The target is the chemotaxis protein CheW from Granulicella aggregans: MPAEDPRAGKHLVFRLATEDFAIRVASVQEILGIMEITSVPQTVPSVKGVINLRGRVIPVIDLRLRLGFPAQAYSKQTCIVVIRTRFGDSDRFTGVIVDEVSEVVNIVAGDIQDTPDFGISTPSPYLLGMARTNDKVRILLDIEQVLRSHGPITGQP

The starting design is a 63-residue minibinder: MLDSYKDLDPGSYMLVLMDDGDKLVYIYRNENGKLAMKPLNSDEEQEFDTEDELEAAYEEFNQ

In silico complex, binder last:
Amino acid sequence: MPAEDPRAGKHLVFRLATEDFAIRVASVQEILGIMEITSVPQTVPSVKGVINLRGRVIPVIDLRLRLGFPAQAYSKQTCIVVIRTRFGDSDRFTGVIVDEVSEVVNIVAGDIQDTPDFGISTPSPYLLGMARTNDKVRILLDIEQVLRSHGPITGQP
Amino acid sequence: MLDSYKDLDPGSYMLVLMDDGDKLVYIYRNENGKLAMKPLNSDEEQEFDTEDELEAAYEEFNQ
Repeated sequence: MPAEDPRAGKHLVFRLATEDFAIRVASVQEILGIMEITSVPQTVPSVKGVINLRGRVIPVIDLRLRLGFPAQAYSKQTCIVVIRTRFGDSDRFTGVIVDEVSEVVNIVAGDIQDTPDFGISTPSPYLLGMARTNDKVRILLDIEQVLRSHGPITGQP
Repeated sequence: MLDSYKDLDPGSYMLVLMDDGDKLVYIYRNENGKLAMKPLNSDEEQEFDTEDELEAAYEEFNQ
């Protein structure tokens, strides 16, 4: 039987600060260790610049800063997760910096809870809900919404 | 699909999801300048002299 919750399925689990987050594996193009990023002037702090992957220029966002966490120095565990999003008939690629990639888990509908009234007075458009797996709580992110929100980084006019 | 490992510099890595959708594997160039593969949360590194050897091991690990 197909999953009854569209948020179910295989998820990449990663850490930002002390929290575990999860995104659909289907959105992940590749995962790279942190590498040198070419800065782009006059952008918001979460936009770190670009990297060159096999001749493609990939914009890179610091996901901690995008989600309002404090800045942190990068470590050997820091990853760039390259996200593929659909823009019409084409794909766009954006790198997001995370503190560490932990695992892949299969999330089933029974694991998922809607986010309680977190956004009553403060909108939280990036959250799809929460899932409990392996005695850990994972925050389910709408990665497309995170990348679409209000910046020149996505490259769409 | 898996082509980005060919341009990895020393000290860089990629983390690849296996076709079963469950396992993650590091692919990188190690301190000897060789291609290497190491499963996530494992200490066991395999080294390879050629891309063909890496790809063969990758396919074997993929089931």

The site lies mostly on CheW's strands, around I31 to G33 and E100 to V104, and mixes hydrophobic side chains with charged ones, including K10. All structures and effects on binding here come from computation, not experiment. Each trial edits the baseline, meaning the best design so far. At first that is the starting design, which cannot be placed reliably on the target.

## Trial 1: S12->Q

With S12->Q, the binder is predicted to grip the target better. A pose now emerges in which Q12, on the binder's first strand, grazes target M35. Glutamine's longer reach may help, although so light a contact hardly explains the gain. The edit joins the baseline.

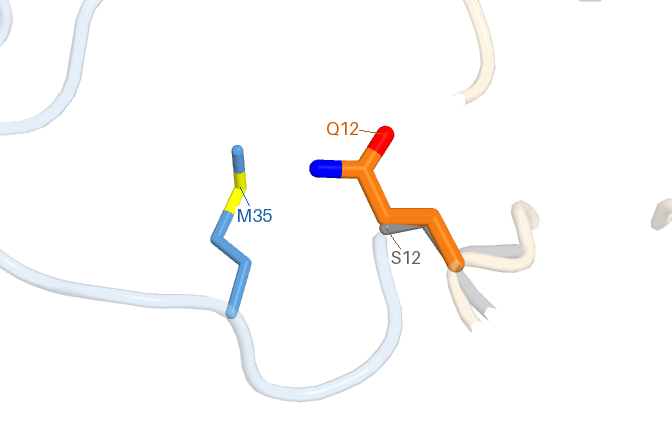
S12->Q beside target M35, with the old side chain gray, the new one orange and the target's residues blue. Only one of the repeated predictions is pictured each time, with dashes for its possible hydrogen bonds; only those that persist from model to model count as bonds in the text.

## Trial 2: D3->E

If D3->E goes ahead, the baseline is expected to be matched as a binder. Neither acid makes lasting contact with CheW from this loop position, so an extra methylene probably changes little. D3 stays.

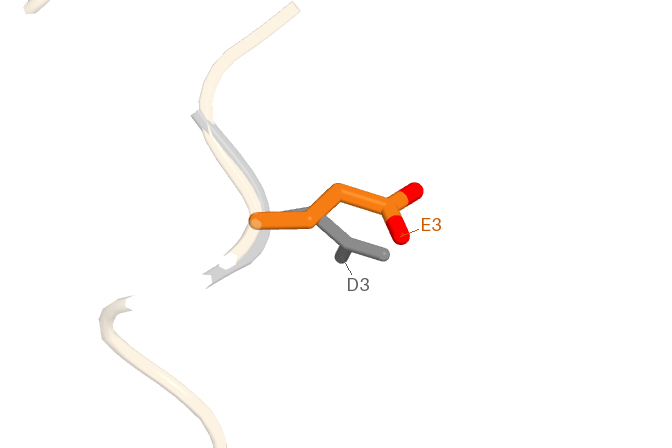
D3->E, with no target residue near enough to draw.

## Trial 3: L40->V

Predicted binding with L40->V worsens. The binder's L40 sits in a loop and brushes target V101, S102 and E103, whereas the valine variant has no reliable pose. The shorter, beta-branched side chain may fail to reach that strand. L40 stays.

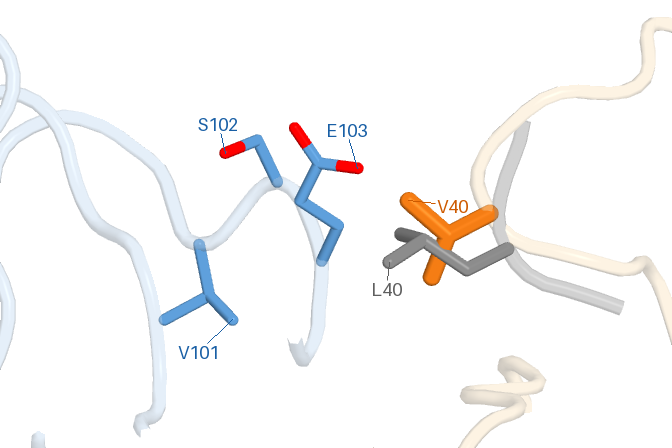
L40->V beside target V101, S102 and E103.

## Trial 4: L17->R

The computed effect of L17->R is strongly unfavorable for binding. L17, on the binder's first strand, lightly touches target V25 and V104. With arginine there, the binder cannot be placed with confidence, plausibly because these valines offer a charged group no partner. The edit is dropped.

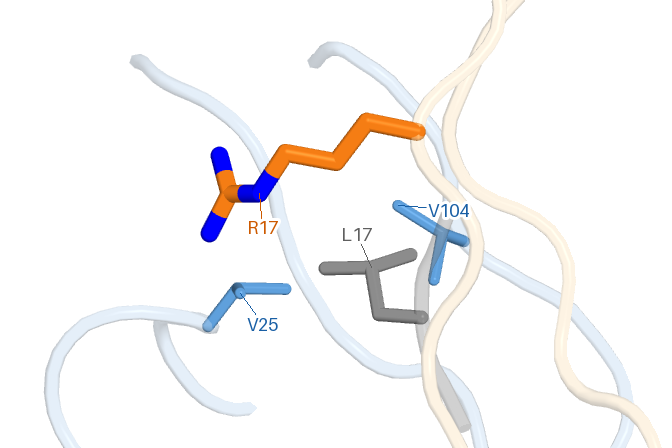
L17->R laid onto the earlier pose, near target V25 and V104.

## Trial 5: Q12->R and L24->M

Q12->R and L24->M, applied together, yield a far looser predicted binder. In the baseline, Q12 only grazes target M35, while L24 on the second strand rests against target E103 and V104. The variant has no dependable pose. Either flexible methionine or the new charge could be responsible, and neither edit is kept.

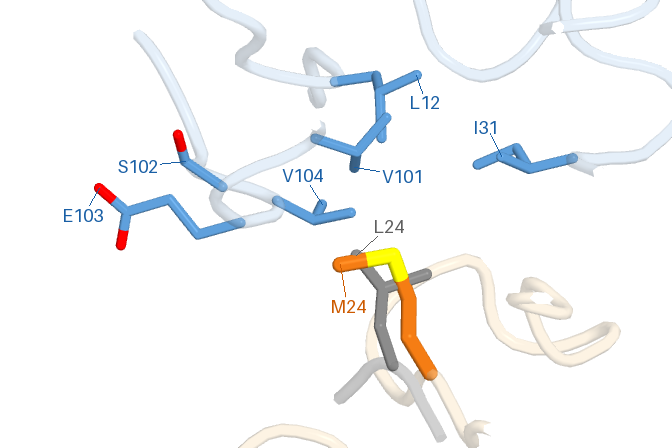
L24->M among target L12, I31 and V101 to V104.

## Trial 6: L40->Y

With L40->Y, the binder is predicted to grip the target far worse. Leucine's light contact with target V101 to E103 gives way to an uncertain placement. A rigid ring may be too bulky here, and since smaller valine also loses, shape may matter as well as size. The baseline stands.

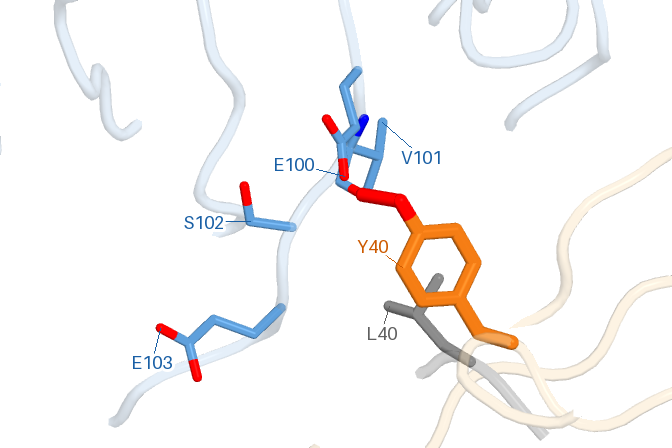
L40->Y beside target E100 to E103.

## Trial 7: G21->W

If G21->W is made, the variant is expected to bind about as well as the baseline. The loop glycine skims target K10 and V104, but tryptophan finds no steady partner. Elsewhere, binder L17 and L40 settle against target V104 and S102 respectively, while binder N41 loses its hydrogen bond to the target S102 backbone. These shifts may cancel. G21 stays.

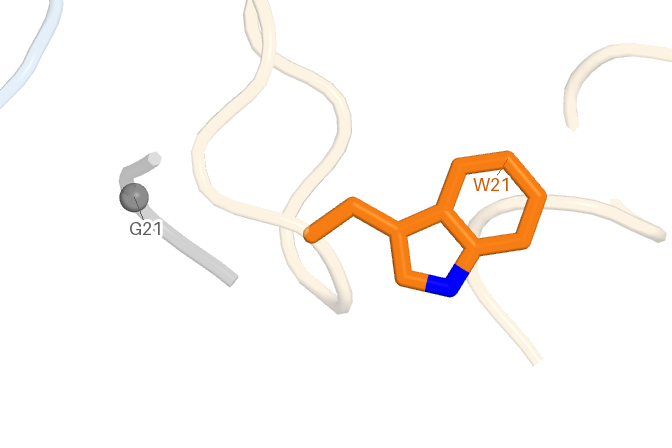
G21->W, with the old binder laid onto the new pose and no target residue close enough to show.

## Trial 8: L15->V

Modelled binding with L15->V holds. On the binder's first strand, both residues pack against target I31 and share a backbone hydrogen bond with it. Valine gives up the contact with target V101, but binder L40 now packs there and binder L24 meets target L12, which may compensate. L15 stays.

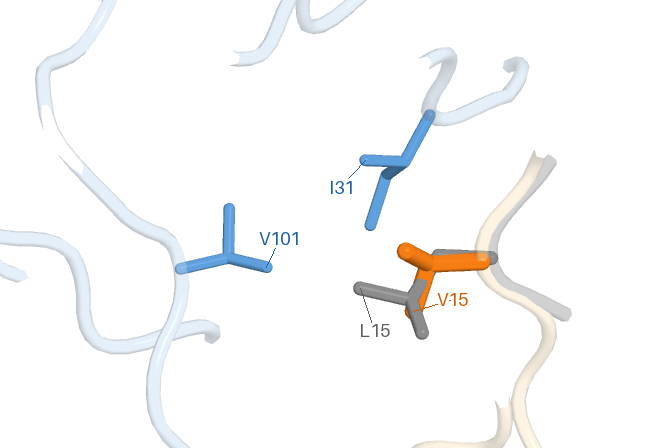
L15->V beside target I31 and V101.

## Trial 9: S4->E, L15->K and D22->E

The combined effect of S4->E, L15->K and D22->E is predicted to be strongly unfavorable. In the baseline, S4 lies against target R54, L15 against target I31 and V101, and D22 forms a salt bridge with target K10. The variant has no reliable pose. Lysine on a hydrophobic patch is the likeliest culprit, but it is not tested alone. All three edits are dropped.

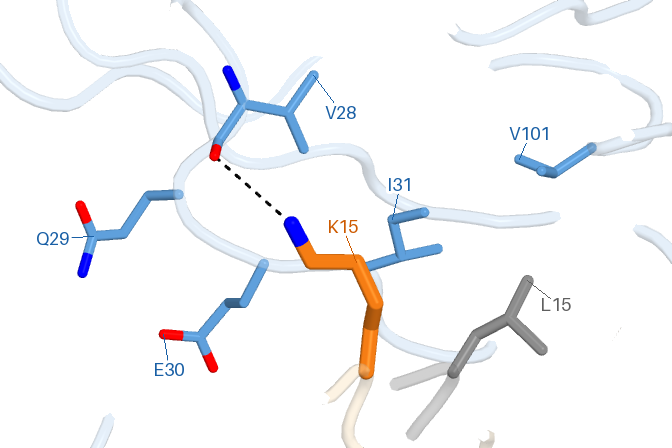
L15->K near target V28 to I31 and V101.

## Trial 10: L15->V and L24->F

L15->V and L24->F, applied to the baseline, yield a much looser modelled binder. The two leucines cover target I31, V101, E103 and V104, and replacing both leaves the pose uncertain. Because L15->V alone is neutral, suspicion falls on the phenylalanine, whose ring may fit poorly either in itself or alongside the valine. Both leucines stay.

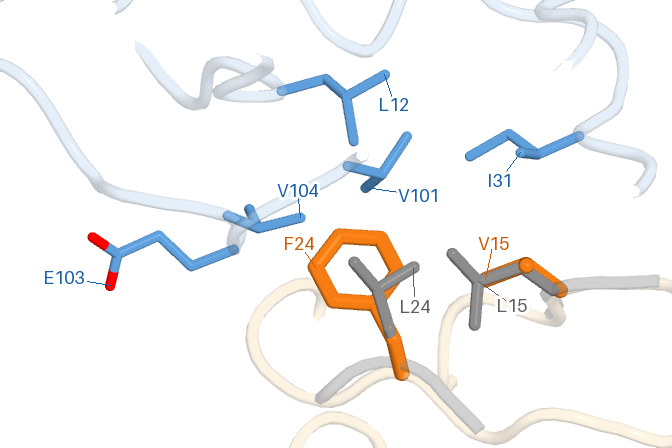
L24->F and L15->V laid onto the earlier pose, with target L12, I31, V101, E103 and V104.

## Trial 11: D7->G

With D7->G, the predicted grip is about the same. The binder's loop residue D7 only brushes target R54, and glycine makes no steady contact. Despite their opposite charges, the aspartate and arginine seem to contribute little as a pair. D7 stays.

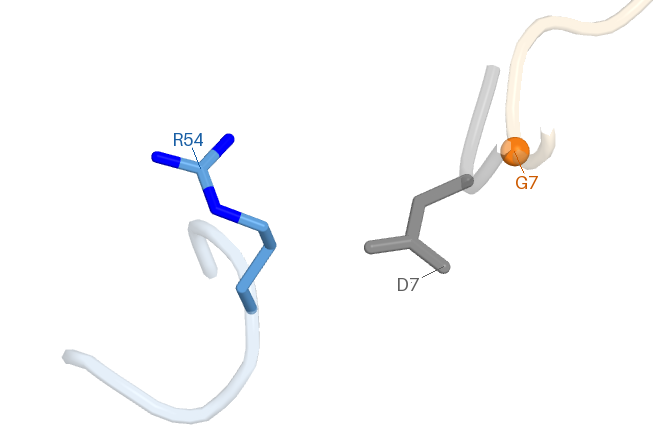
D7->G near target R54.

## Trial 12: S4->G and L40->K

If S4->G and L40->K go ahead, the baseline is predicted to be outperformed. Where leucine only skimmed the surface, K40 forms a salt bridge with target E100, hydrogen-bonds to the backbone of target V101 and packs against target S102. Binder L17 also closes onto target V104. Against this, G4 touches target R54 less than serine did, and binder N41 loses its bond to target S102.

A slender chain with a positive tip seems to suit this acidic stretch, though the lysine's share is not isolated. Both edits join the baseline.

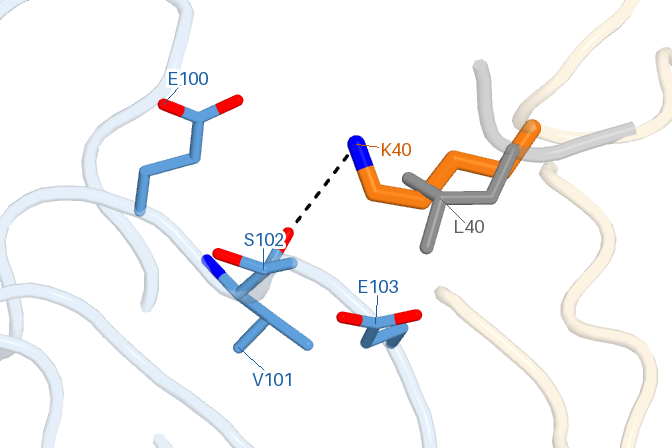
L40->K beside target E100 to E103.

## Trial 13: Y13->W, D19->E and V25->P

Predicted binding with Y13->W, D19->E and V25->P worsens. On the binder's first strand, W13 keeps tyrosine's backbone bond with target G33 and its packing against target G33 and C79. It adds target L32 but loses a hydrogen bond to the target K76 backbone.

Binder E19 now grazes target K10, and binder M18 gains a backbone hydrogen bond to that lysine, while D22 loses its salt bridge to it. Binder L17 moves from target V104 to V28 and I31. Binder position 25 has no steady contact before or after, but proline lacks a backbone NH and may distort the second strand. None of the edits is kept.

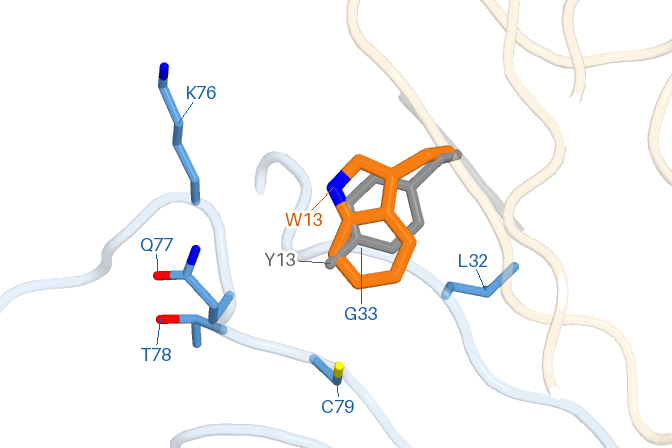
Y13->W among target L32, G33 and K76 to C79.

## Trial 14: D3->E, Y13->W and E47->V

The computed effect of D3->E, Y13->W and E47->V is favorable for binding. W13 again trades the bond to target K76 for packing against target L32, retaining target G33 and C79. Binder positions 3 and 47, the latter on the fourth strand, make no steady contact in either form.

The larger ring is a plausible source of the gain, since D3->E was neutral earlier, but E47->V could act indirectly. This also suggests that the previous loss involved D19->E or V25->P. All three of this trial's edits join the baseline.

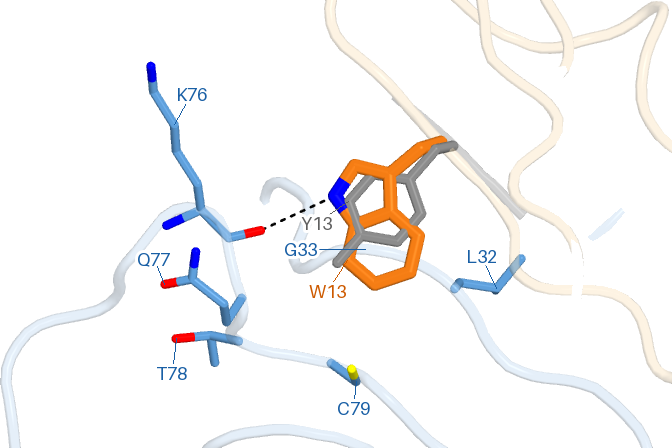
Y13->W with target L32, G33 and K76 to C79 around it.

## Trial 15: D52->E

D52->E, applied to this binder, yields a predicted equal of the baseline. The position lies on the binder's helix, where neither acid steadily engages CheW, and the charge is unchanged. D52 stays.

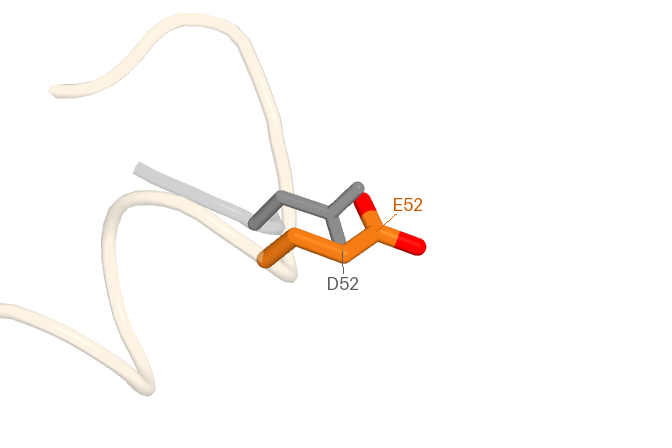
D52->E, with no target residue within drawing distance.

## Trial 16: M1->S, D19->E and D22->G

With M1->S, D19->E and D22->G, the binder is expected to grip the target worse. Position 1 has no lasting contact either way. In the binder's loop, D22's salt bridge with target K10 is replaced by G22's faint touch on target V104. E19 only grazes the lysine, apparently too little to replace the bridge. The baseline stands.

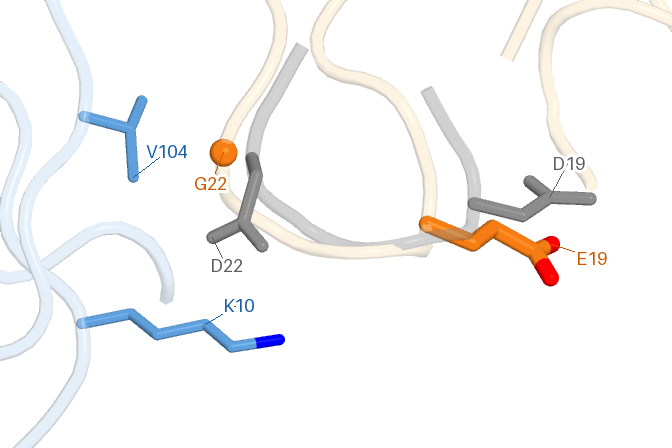
D22->G and D19->E near target K10 and V104.

## Trial 17: D20->E and D22->G

If D20->E and D22->G are made, the baseline remains the better predicted binder. E20 loses aspartate's light contact with target K10, and G22 again exchanges the salt bridge for a brush with target V104. Two losses sharing D22->G suggest that the bridge matters, although the edit is never tested alone. Neither edit is kept.

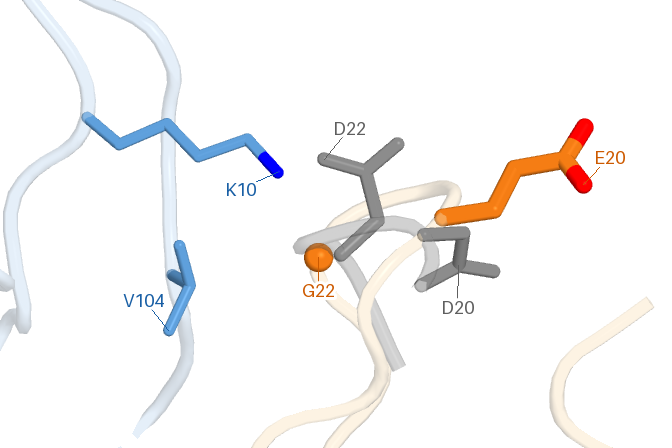
D22->G and D20->E near target K10 and V104.

## What CheW wants from a binder

The best design comes from trial 14 and carries D3->E, S4->G, S12->Q, Y13->W, L40->K and E47->V: MLEGYKDLDPGQWMLVLMDDGDKLVYIYRNENGKLAMKPKNSDEEQVFDTEDELEAAYEEFNQ

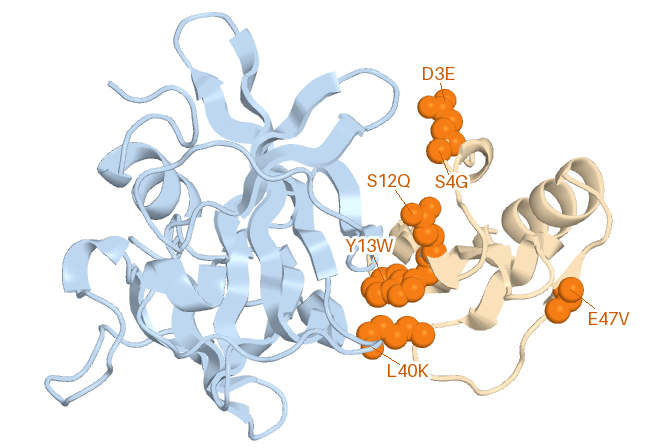
The final complex, with the target pale blue, the binder pale orange and side chains that differ from the start as orange spheres.

This design is predicted to bind far better than the start, with moderate confidence in its interface. The predictions favor a first strand whose backbone pairs with target G33 and I31 through binder positions 13 and 15. They favor a large aromatic at 13, against target L32, G33 and C79, and leucines at 15, 17 and 24 over target I31, V101 and V104. Valine is tolerated at 15, and glutamine is preferred to serine at 12.

Around this hydrophobic center, the predictions favor aspartate at binder position 22, facing target K10, and lysine at 40. In the final model that lysine keeps its contacts with target V101 and S102, although the salt bridge to target E100 is no longer seen.

The predictions argue against arginine at binder position 17 and valine or tyrosine at 40. With less certainty, because these edits come in combinations, they also discourage lysine at 15, glycine at 22, methionine or phenylalanine at 24, and proline at 25.